Design review of a minibinder against PhnA

The target was the PhnA protein from Verrucomicrobiae, or possibly one domain of it.

Target sequence: MAALQSFGKDLARRAKSKCELCERAGEKLRIFEVPPEQRDPDMGRCLLLCGRCYEQADEPRRFQPGEHWRVLAGMAWSEIPMVQVMAVRLLRRQQDTQAWAREALATLDLEEEMETLVTECV

Starting binder sequence: MKTFKTAEELNEYIESYEFNGENLYEVEETPETDENGEVIGKAFTLLIYDPDDKDEDGNPQFDGAYAAYSKTLEEVLAFLKEYIKSQ

The two are predicted to dock like this:
């Protein structure tokens, strides 16, 4: 059985060693499992994130709305499913306080399958 | 002083380096591309492993990665030496 950490090289290649949410480079990137937690490790459910994104995505109560997340307007169009899922979730957390997040969400037309994935966890 | 032609050569050198006896560090090379997907250079990634988190075979597991865009292998080694000192 492959451990989660065995995905590290492949995730780094996919991410081009940039944070997969904010695209920041030059910081240590770590494996983040997109909620809800899966029974078996699945690379398709993982992101490689910087510390700031990891901390705030991992713990909703630590989430800090603001300008850091403006990049999510573009990430919500990612062809990488879990990037899109997390971008949309985090934009939705900000729609009441950030007009740019509400505007980004208004331009999206998620397929039913993607909407299901996004709403599996908030 | 020391020069390398490939990430493989650097990795062989790092394996013998005083502080990397447990294979805690590895360098990987990937193409750096522009917005059109055209290769414009090289990106080097430092893969970091945790000596306290071993798999069933006793190999250290992945802990994180650092990107070192558009640098030479010699510059990546210098960064690694400074990184190790800071740990």
């Amino acid at each position: 059985m492959a451990a989660l950490q065995s995905f590290g090289k492949d995730l780094a290649r996919r991410a081009k060693s940039k944070c997969e949410l904010c695209e920041r480079a030059g910081e240590k990137l770590r494996i983040f499992e997109v909620p809800p937690e899966q029974r078996d490790p699945d690379m398709g459910r993982c992101l490689l994130l910087c510390g700031r994104c990891y901390e705030q995505a991992d713990e909703p109560r630590r989430f800090q709305p603001g300008e850091h997340w403006r990049v999510l307007a573009g990430m919500a169009w990612s062809e990488i499913p879990m990037v899109q899922v997390m971008a949309v979730r985090l934009l939705r957390r900000q729609q009441d306080t950030q007009a740019w997040a509400r505007e980004a969400l208004a331009t999206l037309d998620l397929e039913e399958e993607m909407e299901t994935l996004v709403t599996e966890c908030v | 002083m020391k020069t390398f032609k490939t990430a493989e050569e650097l990795n062989e050198y790092i394996e013998s380096y005083e502080f990397n006896g447990e294979n805690l560090y590895e360098v990987e090379e990937t193409p750096e591309t522009d917005e059109n997907g055209e290769v414009i250079g090289k990106a080097f990634t430092l893969l970091i492993y945790d000596p306290d988190d071993k798999d069933e075979d006793g190999n250290p597991q992945f802990d994180g990665a650092y990107a070192a865009y558009s640098k030479t292998l010699e510059e990546v080694l210098a960064f690694l030496k400074e990184y190790i000192k800071s740990q």

All structures and changes in binding described here came from computation, and none was measured.

1. What was modeled first was Thr33→Arg with Ala67→Val, in the binder's first and third strands, and the pair appeared to impair binding relative to the starting design. Thr33 had hydrogen-bonded to target Lys16, and Ala67 had rested against target Ser17. The mutant could not be placed reliably on the target. An arginine near a lysine may have been repelled, or the branched valine may have fitted poorly beside Ser17.

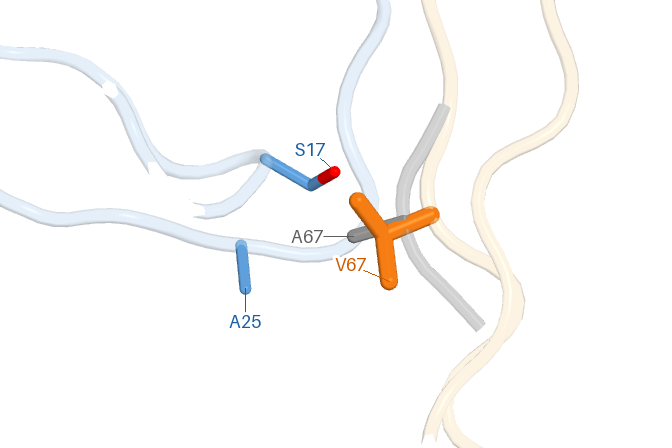
Ala67→Val near target Ser17 and Ala25, with the old side chain in gray, the new one in orange and the target's residues in blue. Only one of the repeated predictions is pictured each time, with dashes for its possible hydrogen bonds; the text counts only contacts that most of the models share.

2. Glu28→Lys with Ala65→Val made predicted binding much weaker. Glu28, on the binder's first strand, had formed a salt bridge with target Arg13, and the loop residue Ala65 had shared a backbone hydrogen bond with target Leu29. No dependable complex emerged. The charge reversal probably turned attraction into repulsion, although valine could also have disturbed the backbone pairing.

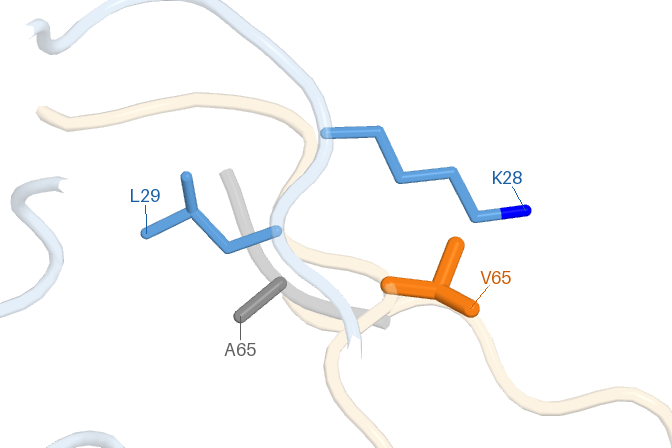
Ala65→Val beside target Lys28 and Leu29, with the mutant laid onto the earlier design's pose.

3. On this prediction, Asp63→Phe would make binding much weaker. The aspartate, in a binder loop, had formed a salt bridge with target Lys28. Phenylalanine removed that charge and put a large nonpolar ring in a polar setting. Either effect could have mattered, but the mutant's position was too uncertain to tell.

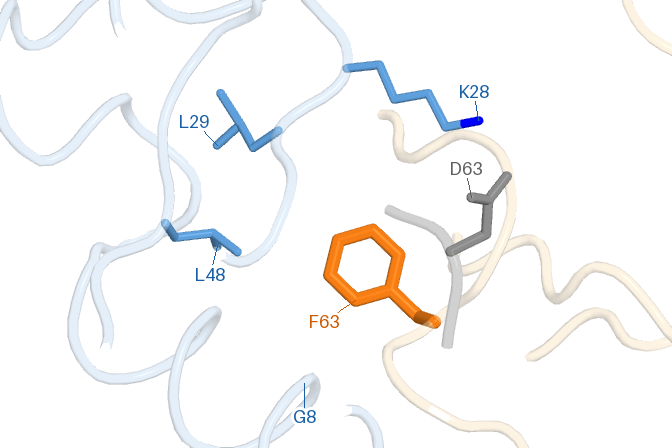
Asp63→Phe superimposed on the earlier design's pose, with target Gly8, Lys28, Leu29 and Leu48.

4. Gly64→Glu was expected to weaken binding. This binder loop glycine had only grazed target Lys28 and Leu29, and the mutant had no well-defined binding position. An acid near a lysine might have seemed favorable, but the loop may have needed glycine's small size or its freedom to adopt unusual backbone angles.

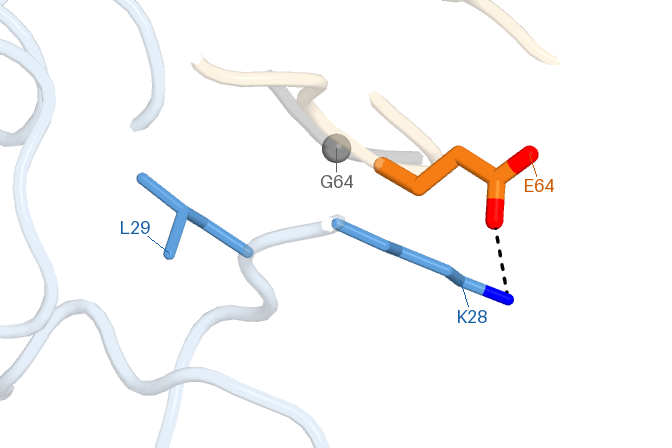
Gly64→Glu next to target Lys28 and Leu29.

5. The mutant carrying Tyr49→Met and Gln61→Asp showed much poorer predicted binding. Both positions lay in binder loops facing the target's helix, where Tyr49 had brushed Lys9 and Gln61 had packed against Gln5. The new contacts could not be established. The shorter aspartate may have lost reach, and methionine lacked tyrosine's ring and hydroxyl, but their effects could not be separated.

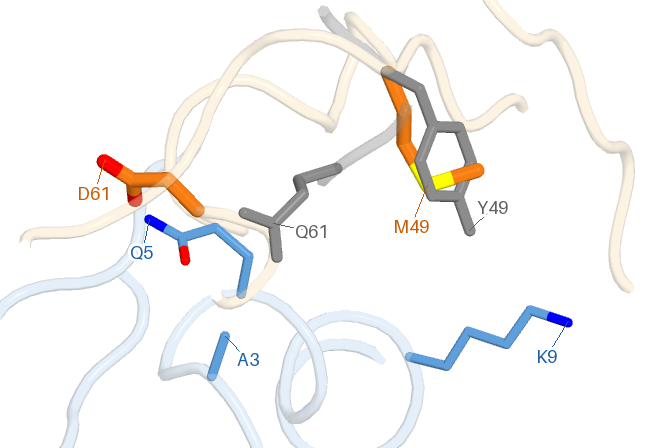
Gln61→Asp and Tyr49→Met overlaid on the earlier design's pose, with target Ala3, Gln5 and Lys9.

6. With Val39→Ile and Ala65→Ile, computed binding came out far weaker than for the current lead, still the starting design. Binder loop residue Val39 had made no consistent contact, whereas Ala65 had paired its backbone with target Leu29. The complex was poorly defined. As in mutant 2, a branched side chain at 65 may have kept the backbones apart, though neither mutant tested that alone.

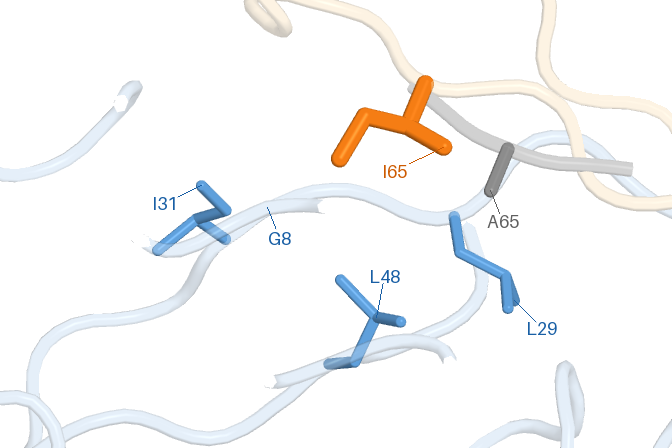
Ala65→Ile among target Gly8, Leu29, Ile31 and Leu48.

7. The next case modeled was Glu26→Arg with Tyr83→Phe, and it appeared to impair binding. Glu26, on the binder's first strand, had formed a salt bridge with target Lys9, while Tyr83, on its second helix, had scarcely reached target Lys28. No trustworthy arrangement was found. Setting a positive charge against Lys9 seemed a likelier cause than removing a peripheral hydroxyl.

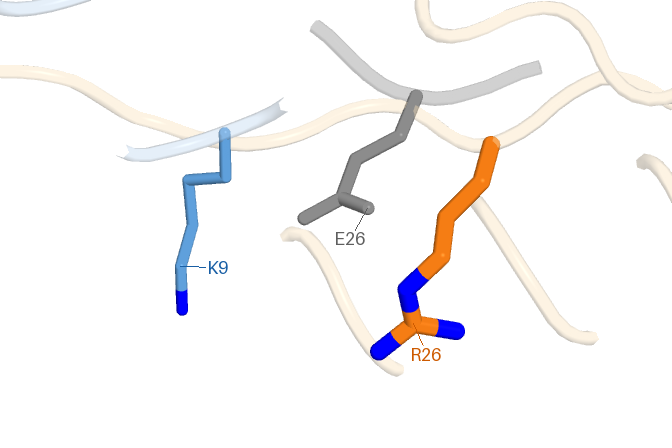
Glu26→Arg and target Lys9.

8. Ala67→Ser made predicted binding stronger. Alanine, on the binder's third strand, had simply packed against target Ser17. Serine kept that contact and added hydrogen bonds to the backbone of target Ser17 and Gly26, while its own backbone also paired with Gly26. A small hydroxyl-bearing side chain apparently suited these target loops, satisfying their polar backbone groups with little added bulk. This mutant became the current lead.

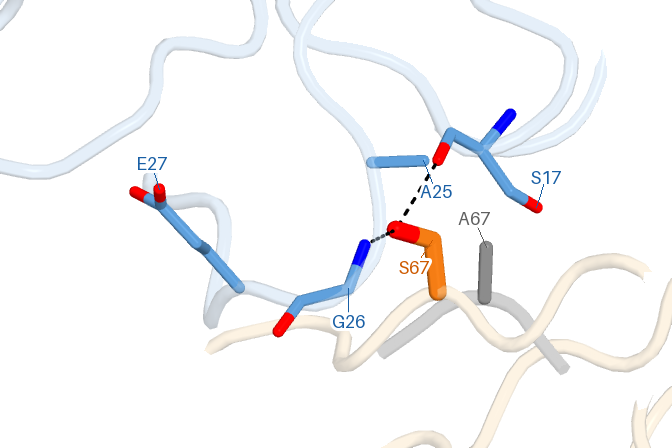
Ala67→Ser with target Ser17, Ala25, Gly26 and Glu27.

9. As predicted here, Glu32→Asp with Tyr66→Asp would make binding much weaker. Glu32, on the binder's first strand, had lacked a stable partner, and loop residue Tyr66 had lain against target Glu27. Losing the ring's packing may have been costly in this background. With both replacements made together and no reliable model of the complex, the cause stayed open.

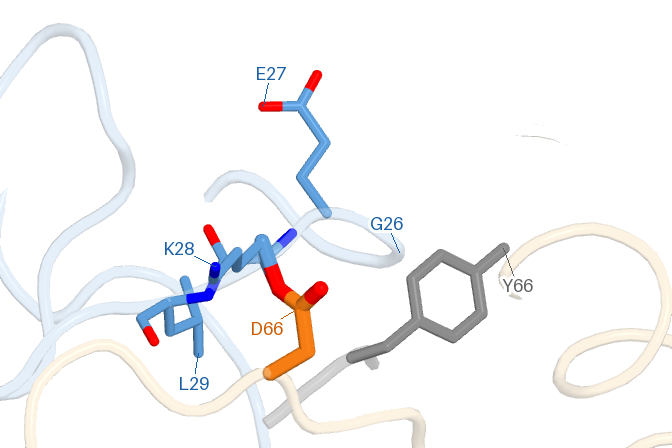
Tyr66→Asp alongside target Gly26, Glu27, Lys28 and Leu29.

10. Glu28→Tyr with Ser67→Phe was expected to weaken binding greatly. These binder strand replacements removed the acid that had paired with target Arg13 and the hydroxyl that had bonded to the backbone of target Ser17 and Gly26. The mutant's placement was uncertain. Both losses plausibly contributed, and phenylalanine may have been too large for the space serine had occupied.

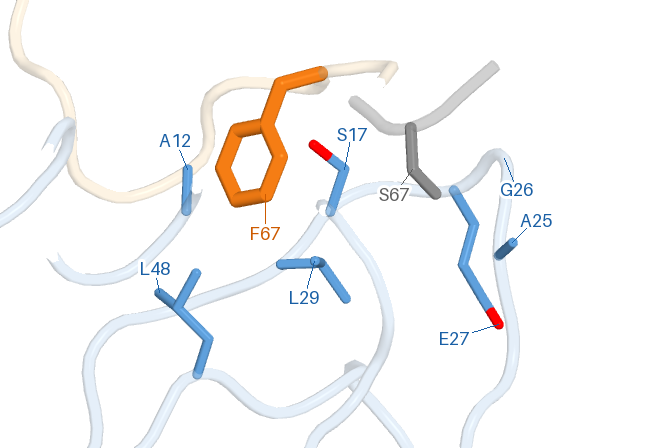
Ser67→Phe with nearby target residues including Ser17, Gly26, Glu27 and Leu29.

11. The Asp63→Phe mutant, this time built on the lead containing Ser67, showed much poorer predicted binding. Binder Asp63 had still been paired with target Lys28, and replacing it again left no credible complex. The hydrogen bonds gained at 67 evidently could not compensate for exchanging this loop acid for an aromatic ring.

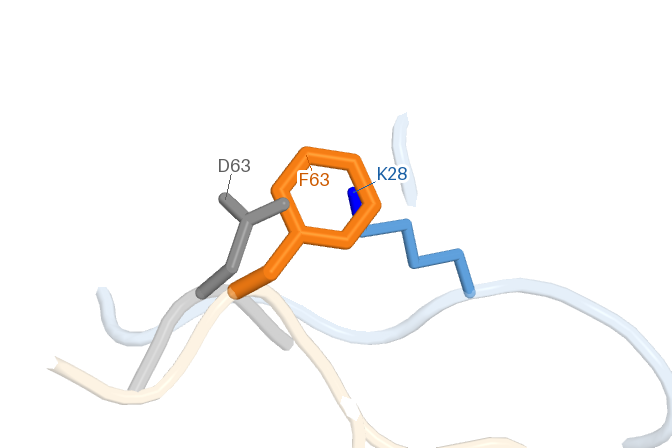
Asp63→Phe and target Lys28, with the mutant placed on the earlier design's pose.

12. With Gln61→Glu, modeled binding came out weaker than for the current lead. The binder loop residue packed against target Gln5 both before and after, and binder Tyr69 gained a contact with target Lys16. These contacts did not explain the decline. One possibility was that glutamate, similar in shape but charged, paid a cost for shedding water without gaining a salt bridge.

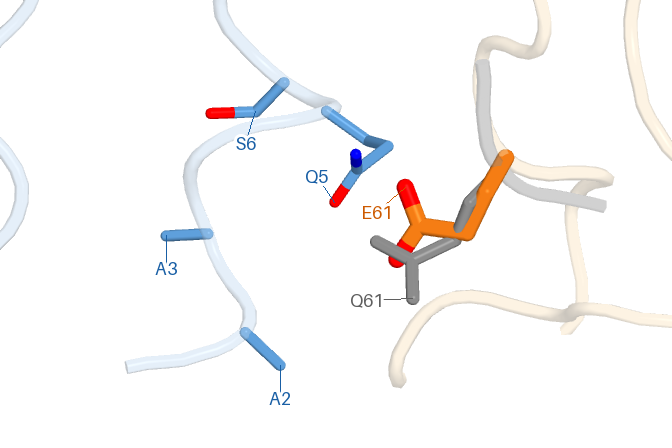
Gln61→Glu near target Ala2, Ala3, Gln5 and Ser6.

13. What was modeled in this case was Glu28→Lys with Asp53→Glu, and it appeared to impair binding severely. Binder Glu28 had formed the salt bridge to target Arg13, whereas loop residue Asp53 had only skimmed target Gln5. The mutant's contacts were unresolved. Because the replacement at 53 was conservative and peripheral, suspicion fell on the charge reversal shared with mutant 2.

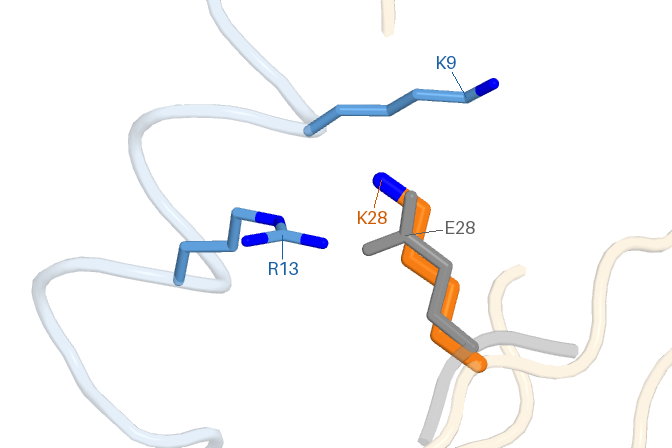
Glu28→Lys laid onto the earlier design's pose, with target Lys9 and Arg13.

14. Ala65→Leu with Tyr69→Asp made computed binding far weaker. Binder Ala65 had supplied the backbone bond to target Leu29, and Tyr69, on the third strand, had packed against target Lys18. No convincing bound structure resulted. Leucine may have crowded the backbone pairing, while aspartate, despite its complementary charge, could not offer a lysine the broad surface of a ring.

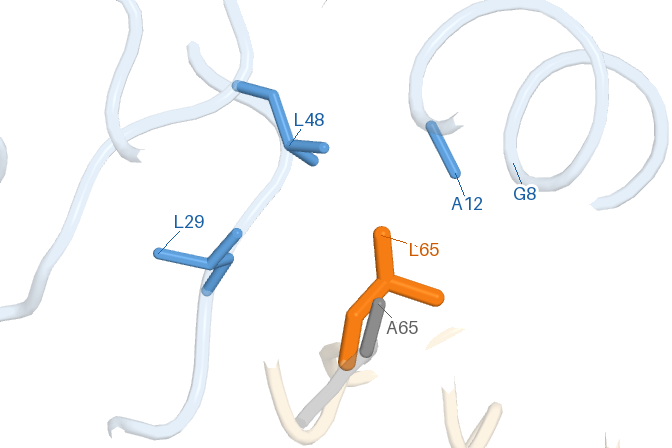
Ala65→Leu among target Gly8, Ala12, Leu29 and Leu48.

15. On this prediction, Ala65→Lys with Ser67→Ala would make binding much weaker. The binder lost the hydroxyl that had helped in mutant 8 and gained a long, charged side chain where its backbone had met target Leu29. It could not be positioned with confidence. The reversion probably explained part of the loss, and the result again fitted a shortage of room at 65.

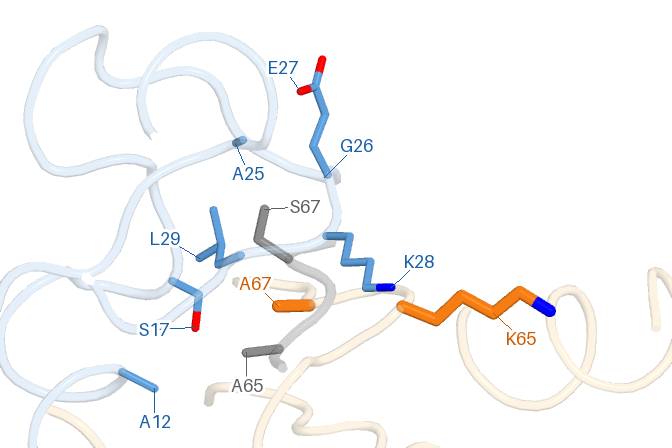
Ser67→Ala and Ala65→Lys with target residues including Ser17, Gly26, Lys28 and Leu29.

16. Leu47→Val with Gln61→Ser was expected to weaken binding sharply. Leu47, on the binder's second strand, had packed against target Lys9, which the shorter valine hardly reached. Ser61 hydrogen-bonded to target Gln5 where glutamine had packed. Binder Phe62 likewise traded its packing on Gln5 for a backbone hydrogen bond and picked up target Ala12, while binder Thr30 met target Arg13. However, binder Thr45 lost its hydrogen bond to target Ser17, and binder Asp63 its salt bridge to target Lys28. The losses apparently outweighed the gains, though neither replacement could be blamed alone.

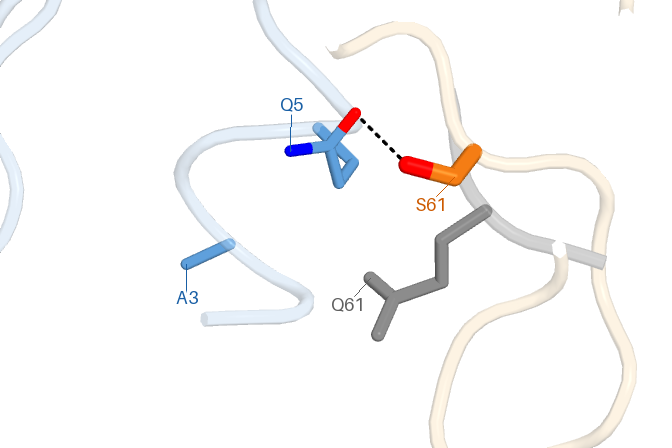
Gln61→Ser beside target Ala3 and Gln5.

17. The mutant carrying Leu47→Phe and Tyr66→Val showed better predicted binding. Binder Phe47 kept leucine's contact with target Lys9 and extended to Ala12 on the same helix. In the binder loop, Val66 lay against target Gly26, Glu27 and Lys28, where the lead's tyrosine had packed only on Glu27. Broader nonpolar contact at either site could have accounted for the gain. Both replacements were carried forward in the current lead.

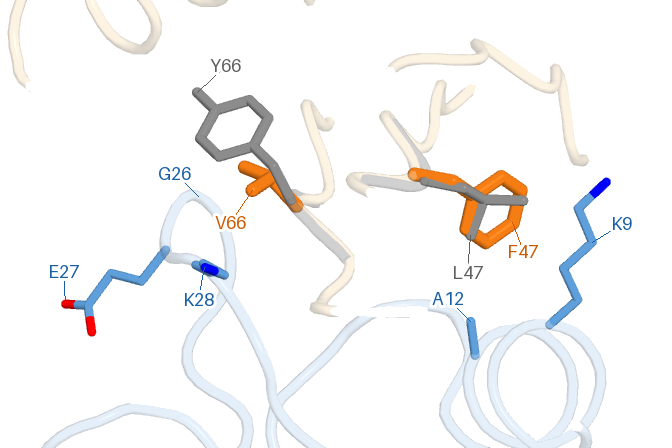
Tyr66→Val and Leu47→Phe with target Lys9, Ala12, Gly26, Glu27 and Lys28.

18. With Gln61→Glu and Val66→Asp, predicted binding came out stronger than for the current lead, and both were kept. Binder Asp66 gave up valine's contacts with target Gly26 and Glu27 but stayed against Lys28 and formed a salt bridge with it. Glu61 remained against target Gln5. The binder also shifted: its Tyr49 hydrogen-bonded to target Lys9, its Phe62 exchanged target Gln5 for Lys9, and its Asp63 met Gln5. Binder Thr45 lost its bond to target Ser17, and binder Phe47 left target Ala12. The new salt bridge was a plausible source of the gain, but Glu61 had fared worse alone in mutant 12, and Asp66 far worse alongside Asp32 in mutant 9. Their value therefore seemed to depend on the surrounding sequence and the shifted pose.

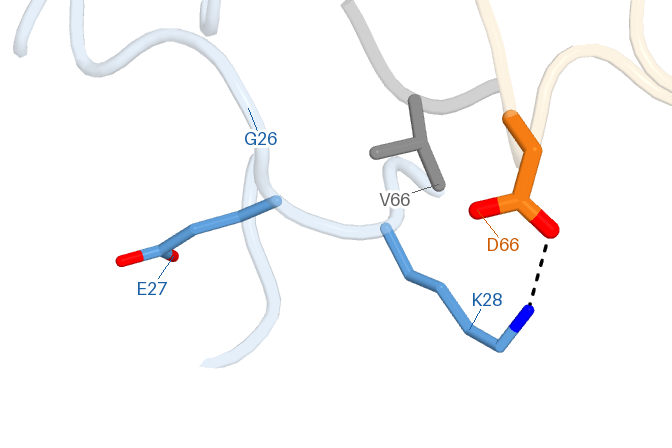
Val66→Asp with target Gly26, Glu27 and Lys28.

Mutant 18 was the best design overall and was predicted to bind far better than the start. It carried Leu47→Phe, Gln61→Glu, Tyr66→Asp and Ala67→Ser, and its interface was modeled with confidence.

Final binder sequence: MKTFKTAEELNEYIESYEFNGENLYEVEETPETDENGEVIGKAFTLFIYDPDDKDEDGNPEFDGADSAYSKTLEEVLAFLKEYIKSQ

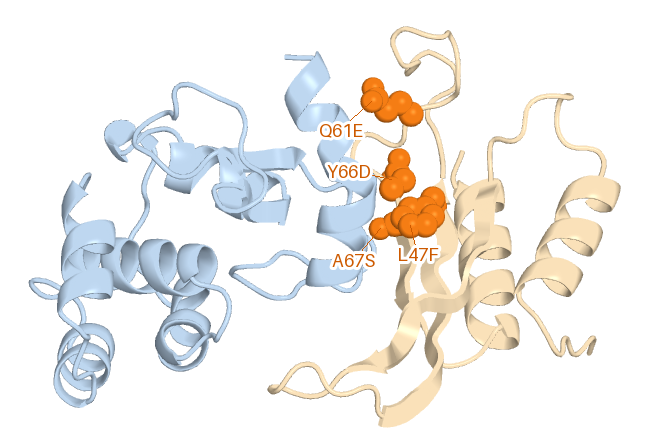
The whole final complex, with the target in pale blue, the binder in pale orange and the side chains that differ from the start as orange spheres.

Along the target's helix, the predictions favored acids opposite the basic residues, with aromatic side chains nearby. Binder Glu26 and Glu28 paired with target Lys9 and Arg13, respectively. Binder Phe47 and Phe62 packed against Lys9 and Tyr49 hydrogen-bonded to it, with Phe62 also covering target Gly8. Binder Glu61 and Asp63 rested on target Gln5.

Along the target's loops, the predictions favored small side chains and hydrogen bonds. Binder Ala65 paired its backbone with target Leu29, while Ser67 and the backbone of Ala68 bonded to target Ser17. Serine at 67 was the only replacement predicted to help by itself. Around these, binder Asp66 paired with target Lys28, and the rings of binder Tyr69 and Phe79 lay on target Lys16 and Gly26.

The predictions disfavored phenylalanine at binder position 63 and glutamate at 64. On the less direct evidence of paired replacements, they also argued against positive charge at 26 or 28, side chains larger than alanine at 65, bulky nonpolar ones at 67 and a shorter one at 47. The acids at 61 and 66 were favored only together and with Phe47 present, so their benefit may not transfer to another background.